A phenylalanine on a loop of the target, a toxin from Trueperella, marked the site chosen by a 94-residue minibinder. Every structure and outcome described here came from computational prediction rather than measurement, and real binding may differ.

Target sequence: MKLHASARKHQVNQGLTDDGIILAAEFALWVEPLDDENPQRELRLGFDDAGRLLETVVLIFDSGNELIIHAMKARPQYIALLP

Starting binder: KKRRRRLLYNLERFIRNLARQFSSYPAFREFSRRYKEARRDERALQELARDLAALFRELAREAERRGDSSRASLYGTFAMTLEYFLEMLRRLRR

Predicted complex (target, then binder):
């Protein structure tokens, strides 16, 4: 899984790391498809290595390759998706 | 109904990824087998999640004792995530 530069937009400001973002996306507890396009976009909620709940958006290519294009601390509207 | 199914799918996915990540660890060999047998078996999957959370809690304590804070944090995060799955599944049964 790779990290696009656009996913680092909030990284310094929120104290996130590349490895923490990848962990949250790879080991997500919630995955929600955003569209049926190609590549498909998924919204994921998962914890980073510091126990912070992150929201990520992942592009999924036909090859099976995945690219993280957005990452930040999960906003309340997405936390509300959890039961 | 649909939220519960999605949650179970996500739990299964999470455990599958753990099995792949830790495939070379002897302690996880039994859990990999249990995962393959627990597919589409909600009760077996939840029991596996409980046992994995307990395992990661123990591994986190061991890592803390040896001063490996990175491993302690990682294992603690996996345990917390599994416990969160179980809590969400409990809420959706009510």
């Amino acid at each position: 899984m790779k990290l696009h530069a656009s996913a680092r937009k909030h990284q310094v400001n929120q104290g996130l790391t590349d490895d923490g973002i990848i962990l949250a996306a790879e080991f997500a507890l919630w995955v929600e498809p955003l569209d049926d396009e190609n590549p498909q976009r998924e919204l994921r909620l998962g914890f980073d290595d510091a126990g912070r709940l992150l929201e990520t958006v992942v592009l999924i290519f036909d090859s099976g390759n995945e690219l993280i294009i957005h990452a930040m601390k999960a906003r309340p509207q997405y936390i509300a998706l959890l039961p | 109904k649909k939220r519960r199914r999605r949650l179970l799918y996500n739990l299964e996915r999470f455990i599958r990824n753990l099995a792949r990540q830790f495939s070379s660890y002897p302690a996880f060999r039994e859990f990999s087998r249990r995962y393959k047998e627990a597919r589409r078996d909600e009760r077996a999957l939840q029991e596996l999640a409980r046992d994995l959370a307990a395992l990661f809690r123990e591994l986190a304590r061991e890592a803390e004792r040896r001063g490996d804070s990175s491993r302690a944090s990682l294992y603690g995060t996996f345990a917390m995530t599994l416990e969160y799955f179980l809590e969400m599944l409990r809420r959706l049964r009510r």

That phenylalanine, F27, was surrounded by the binder's F14, N17, L18 and Q21 from helix 1 and F78 from helix 4. Helix 1 also lay against a target strand bearing W30 and E32, while helix 4 covered the target's hydrophobic L23, L29, F47, L82 and P83. Each variant was built on the incumbent, the best design so far, and compared with it.

## Variant 1: N17R

N17R gave higher predicted affinity than the starting design. Like the asparagine, this helix 1 arginine lay against target F27 and hydrogen-bonded to the backbone of target E26. Its long, positive side chain also formed a salt bridge with target E66, which probably outweighed the nearby positive charge of target R44 and some contacts lost by binder M88 and R91. This variant became the incumbent.

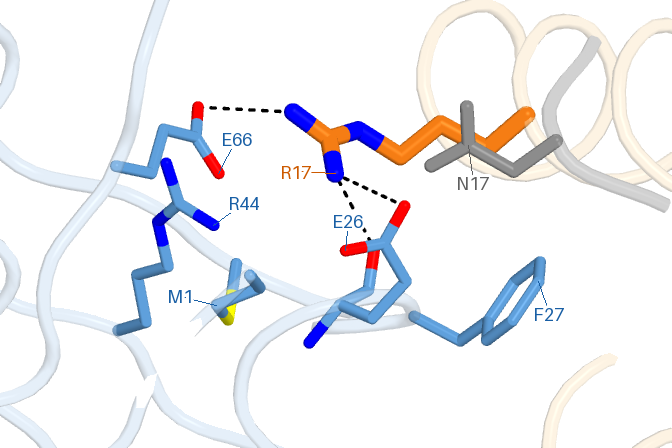
N17R, with the old side chain in gray, the new one in orange, and target residues including E26, F27, R44 and E66 in blue. Dashes in these pictures mark polar contacts in a single prediction; some don't hold up in repeat predictions, and the text doesn't count them.

## Variant 2: N10Y

Carrying N10Y, the binder was predicted to be severely impaired relative to the incumbent. In helix 1, N10 had touched target L29 and W30 and hydrogen-bonded to the V31 backbone. Tyrosine preserved all this and added packing against target V31, but binder R13 lost its own contact there, and binder R17 lost its bridge to target E66. The ring may have crowded these neighbours. N10 stayed.

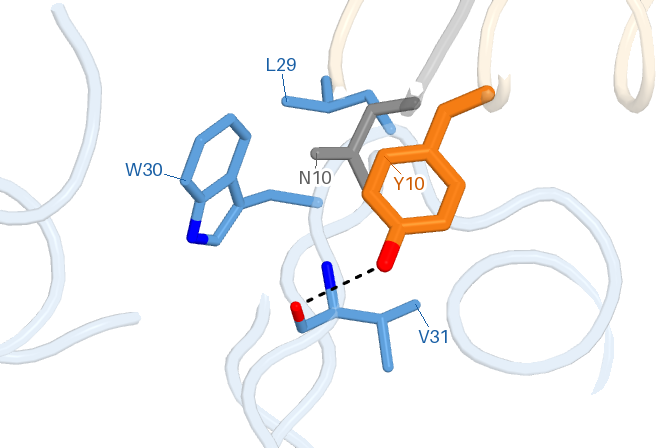
N10Y beside target L29, W30 and V31.

## Variant 3: R17Q and T77M

Predicted binding with R17Q and T77M worsened. Glutamine kept the contacts with target E26 and F27 but had no charge to pair with E66. In helix 4, methionine still met target L23 and F47 but lacked threonine's hydrogen bond to the D48 backbone, and binder M80 and T81 lost packing too. Either mutation could have been responsible, and neither was kept.

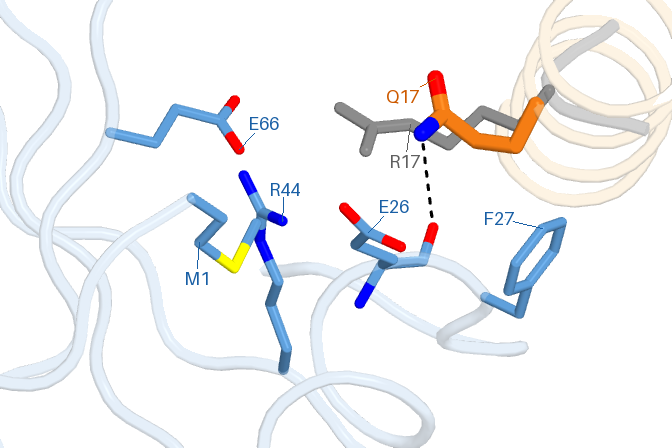
R17Q near target E26, F27, R44 and E66.

## Variant 4: T81D

With T81D, the binder was expected to attach about as firmly as the incumbent. Aspartate maintained this helix 4 position's contact with target L29, although a charge usually suits a hydrophobic neighbour poorly. Binder R6 lost its salt bridge and T77 its contacts with target F47 and D48, while binder N10 and S73 gained hydrogen bonds to the target backbone. These shifts may have cancelled out. T81 was retained.

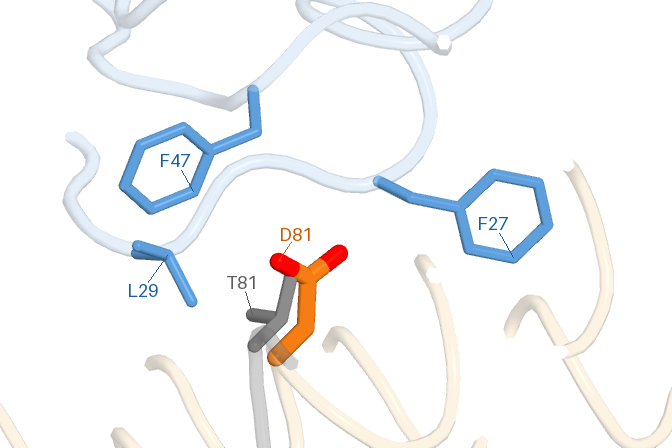
T81D with target F27, L29 and F47.

## Variant 5: L74W and T81I

The variant combining L74W and T81I had a computed affinity similar to the incumbent's. Both helix 4 side chains reached further: tryptophan added target D48 and D49 to the existing L23 contact, and isoleucine added target F47 to L29. However, binder T77 lost its hydrogen bond and some packing, possibly offsetting the gains. The pair was set aside.

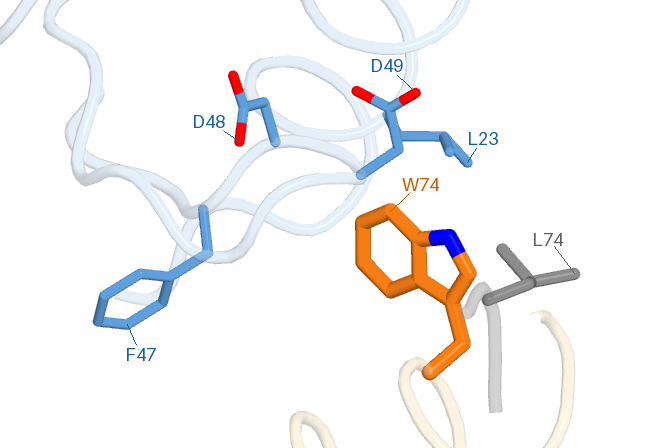
L74W among target L23, F47, D48 and D49.

## Variant 6: R6K and Q21S

Carrying R6K and Q21S, the binder was essentially unchanged in modelled binding. Lysine, long and positive like arginine, still rested on target W30 and formed a salt bridge with E32. Further along helix 1, serine touched target F27 as glutamine had. The preserved contacts were consistent with the outcome, and the incumbent stood.

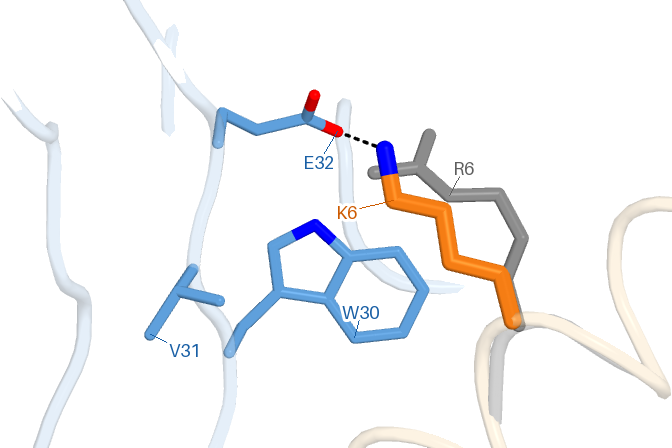
R6K alongside target W30, V31 and E32.

## Variant 7: L18V and Y84I

Predicted binding with L18V and Y84I held. The shorter valine in helix 1 still reached target F27. In helix 4, isoleucine kept tyrosine's contacts with target L29 and F47 but gave up L82, while binder M88 gained contact with target L29. Smaller hydrophobic side chains seemed adequate in this combination, but they were not carried forward.

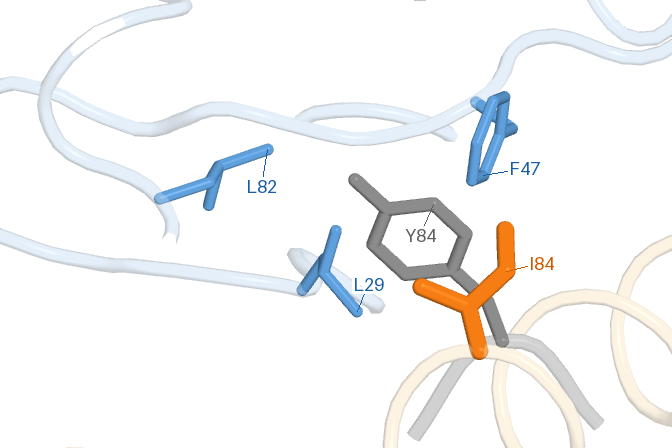
Y84I next to target L29, F47 and L82.

## Variant 8: F14L and L92K

With F14L and L92K, the binder was expected to attach far less firmly. Leucine in helix 1 still touched target F27, though without an aromatic ring. In helix 4, L92 had rested against target P83, whereas lysine found no stable partner, and binder Y84 lost target F47. Poorer hydrophobic packing at either mutated position was plausible, but this variant could not separate them. Both mutations were discarded.

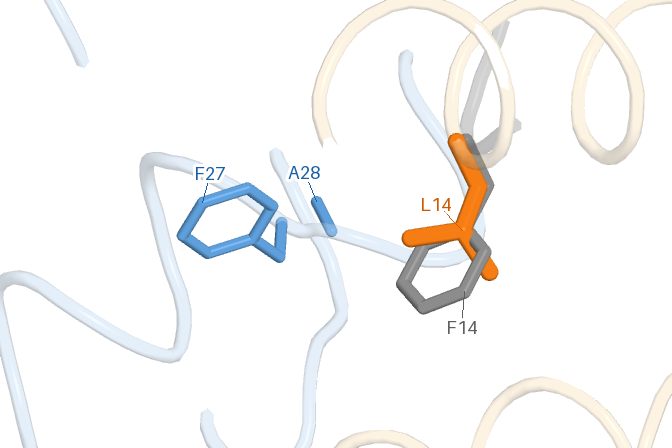
F14L beside target F27 and A28.

## Variant 9: R13Y

R13Y gave much lower predicted affinity than the incumbent. Despite lying near the like charge of target R44, this helix 1 arginine had hydrogen-bonded to the target's A28 backbone and leaned on V31. Tyrosine made no lasting target contact, and binder N10 lost its hydrogen bond to target V31. The flexible arginine apparently fitted where a rigid ring could not, and it was retained.

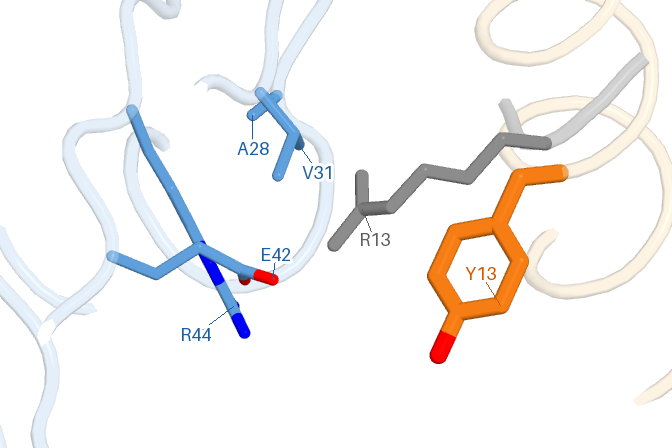
R13Y with target A28, V31, E42 and R44.

## Variant 10: R3M and Y84V

Carrying R3M and Y84V, the binder improved on the incumbent in predicted binding. Early in helix 1, arginine had only grazed target P83, whereas methionine settled against both W30 and P83, surfaces suited to a flexible nonpolar chain. In helix 4, valine kept target L29 and F47 but released L82, and binder M88 gained target L29.

Similar helix 4 changes had accompanied Y84I without benefit, hinting at a role for methionine, but neither mutation was tested alone. Both joined N17R in the new incumbent.

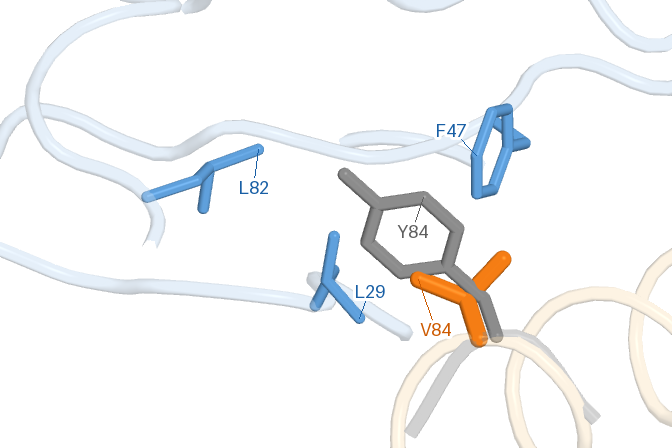
Y84V near target L29, F47 and L82.

## Variant 11: S73R

Modelled binding with S73R stayed about level. Serine in helix 4 had scarcely reached target D49, and arginine formed a salt bridge with it. Pairing charges costs them some of their interaction with water, which may explain why the new bridge brought no clear gain. The incumbent kept S73.

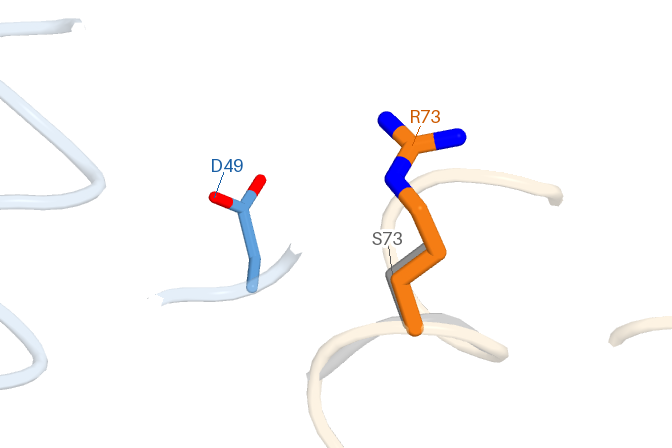
S73R and target D49.

## Variant 12: L74I

With L74I, the binder was expected to attach with roughly equal firmness. Isoleucine lay against target L23 just as leucine had, suggesting that this hydrophobic contact from helix 4 was insensitive to where the side chain branched. The mutation was not adopted.

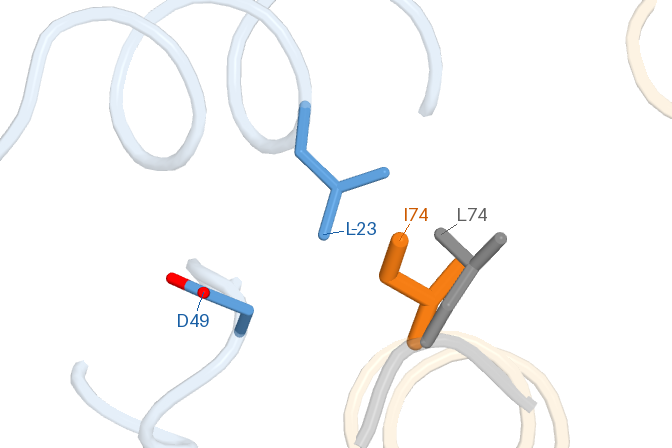
L74I beside target L23 and D49.

## Variant 13: F14L and T77V

The variant with F14L and T77V had lower computed affinity than the incumbent. Leucine again maintained contact with target F27. Valine, which has a methyl in place of threonine's hydroxyl, lost the hydrogen bond to the target's D48 backbone and traded L23 for D49 while keeping F47. Binder L92 also parted from target P83. F14L had now appeared in two setbacks, though never alone, and the pair was rejected.

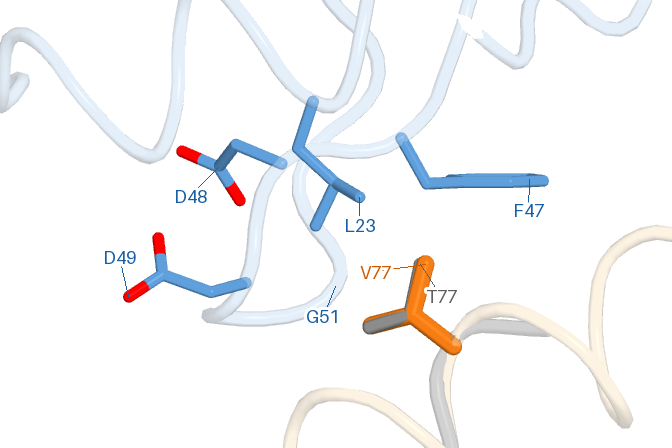
T77V among target L23, F47, D48, D49 and G51.

## Variant 14: T77V

Carrying T77V alone, the binder was about unchanged in predicted binding. Valine made the same exchange of contacts as before, so the hydrogen bond to target D48 appeared dispensable. This pointed to F14L as the likely cause of the previous decline: leucine could touch target F27, but phenylalanine's broad ring probably fitted it better. The incumbent remained in place.

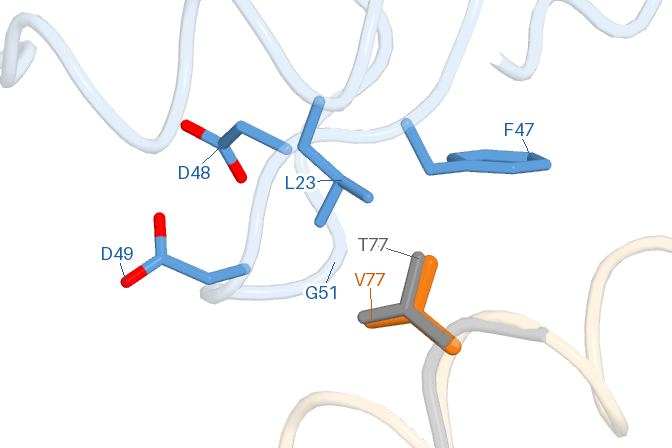
T77V with target L23, F47, D48, D49 and G51.

## Variant 15: M80Q

Computed binding with M80Q held steady. Methionine in helix 4 had lain across target F47 and G51. Glutamine, similar in length but polar, kept the contact with target F47 and hydrogen-bonded to the G51 backbone, apparently an even trade. M80 stayed.

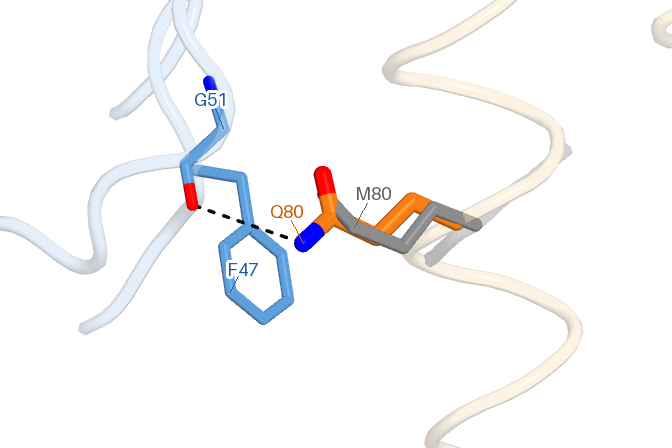
M80Q next to target F47 and G51.

## Variant 16: M3V and F85V

With M3V and F85V, the binder was expected to attach less firmly. Valine at position 3 kept target P83 but no longer reached W30. In helix 4, valine at 85 only brushed target L29, where phenylalanine had packed, and binder V84 and M88 lost that leucine as well. Shortening seemed to thin both hydrophobic patches, although the share of each mutation was unresolved. Neither was kept.

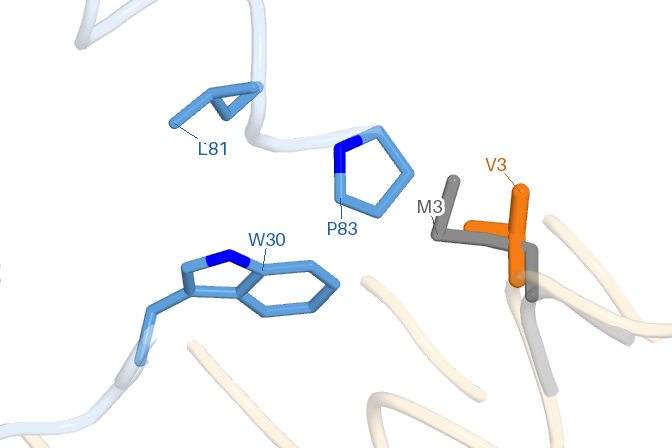
M3V near target W30, L81 and P83.

## Variant 17: M3W and N10F

Together, M3W and N10F gave lower predicted affinity than the incumbent. Tryptophan touched target W30 but lost P83. Phenylalanine spread over target L29, W30 and V31 without asparagine's hydrogen bond. As with N10Y, binder R13 lost target V31 and binder R17 lost target E66, suggesting again that a ring at position 10 disturbed its helix 1 neighbours, though M3W may have contributed. Both mutations were dropped.

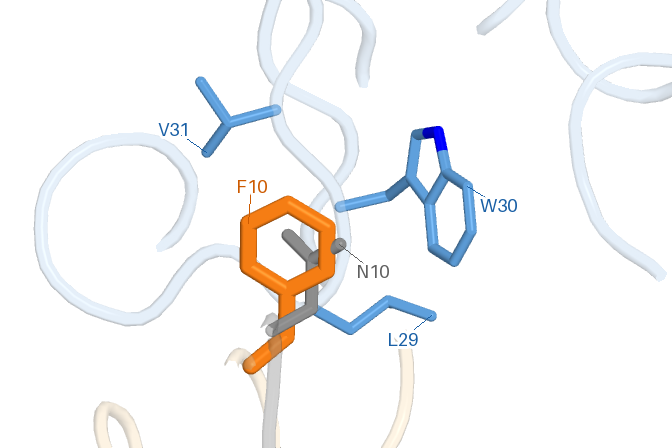
N10F alongside target L29, W30 and V31.

## The final design and its lessons

The best design was variant 10, carrying R3M, N17R and Y84V. It was predicted to bind far better than the starting design, and its interface was modelled with confidence.

Final binder: KKMRRRLLYNLERFIRRLARQFSSYPAFREFSRRYKEARRDERALQELARDLAALFRELAREAERRGDSSRASLYGTFAMTLEVFLEMLRRLRR

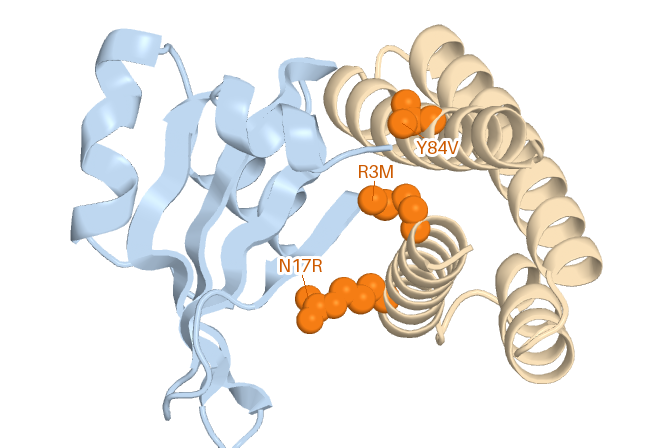
The final complex, with the target in pale blue, the binder in pale orange and the side chains changed from the start as orange spheres.

On binder helix 1, the predictions favored arginine at 17, within reach of target E26 and E66, and arginine at 13 against target V31. They also favored a small polar asparagine at 10, bonded to the target's V31 backbone, and, by inference, phenylalanine at 14 against target F27. Methionine at 3, spanning target W30 and P83, was favored in combination with valine at 84. Either arginine or lysine at 6 paired with target E32.

On helix 4, the predictions favored a largely hydrophobic face, with binder F78 against target L23 and F27, binder V84, F85 and M88 around target L29, and binder L92 on target P83. Binder positions 73, 74, 77, 80 and 81 tolerated substitutions, but new contacts there brought no clear predicted gain. The changes to avoid were aromatic rings at 10 or 13 and leucine at 14. With less certainty, because they were tested only in pairs, the predictions also argued against R17Q, T77M, F85V, L92K, and valine or tryptophan at 3.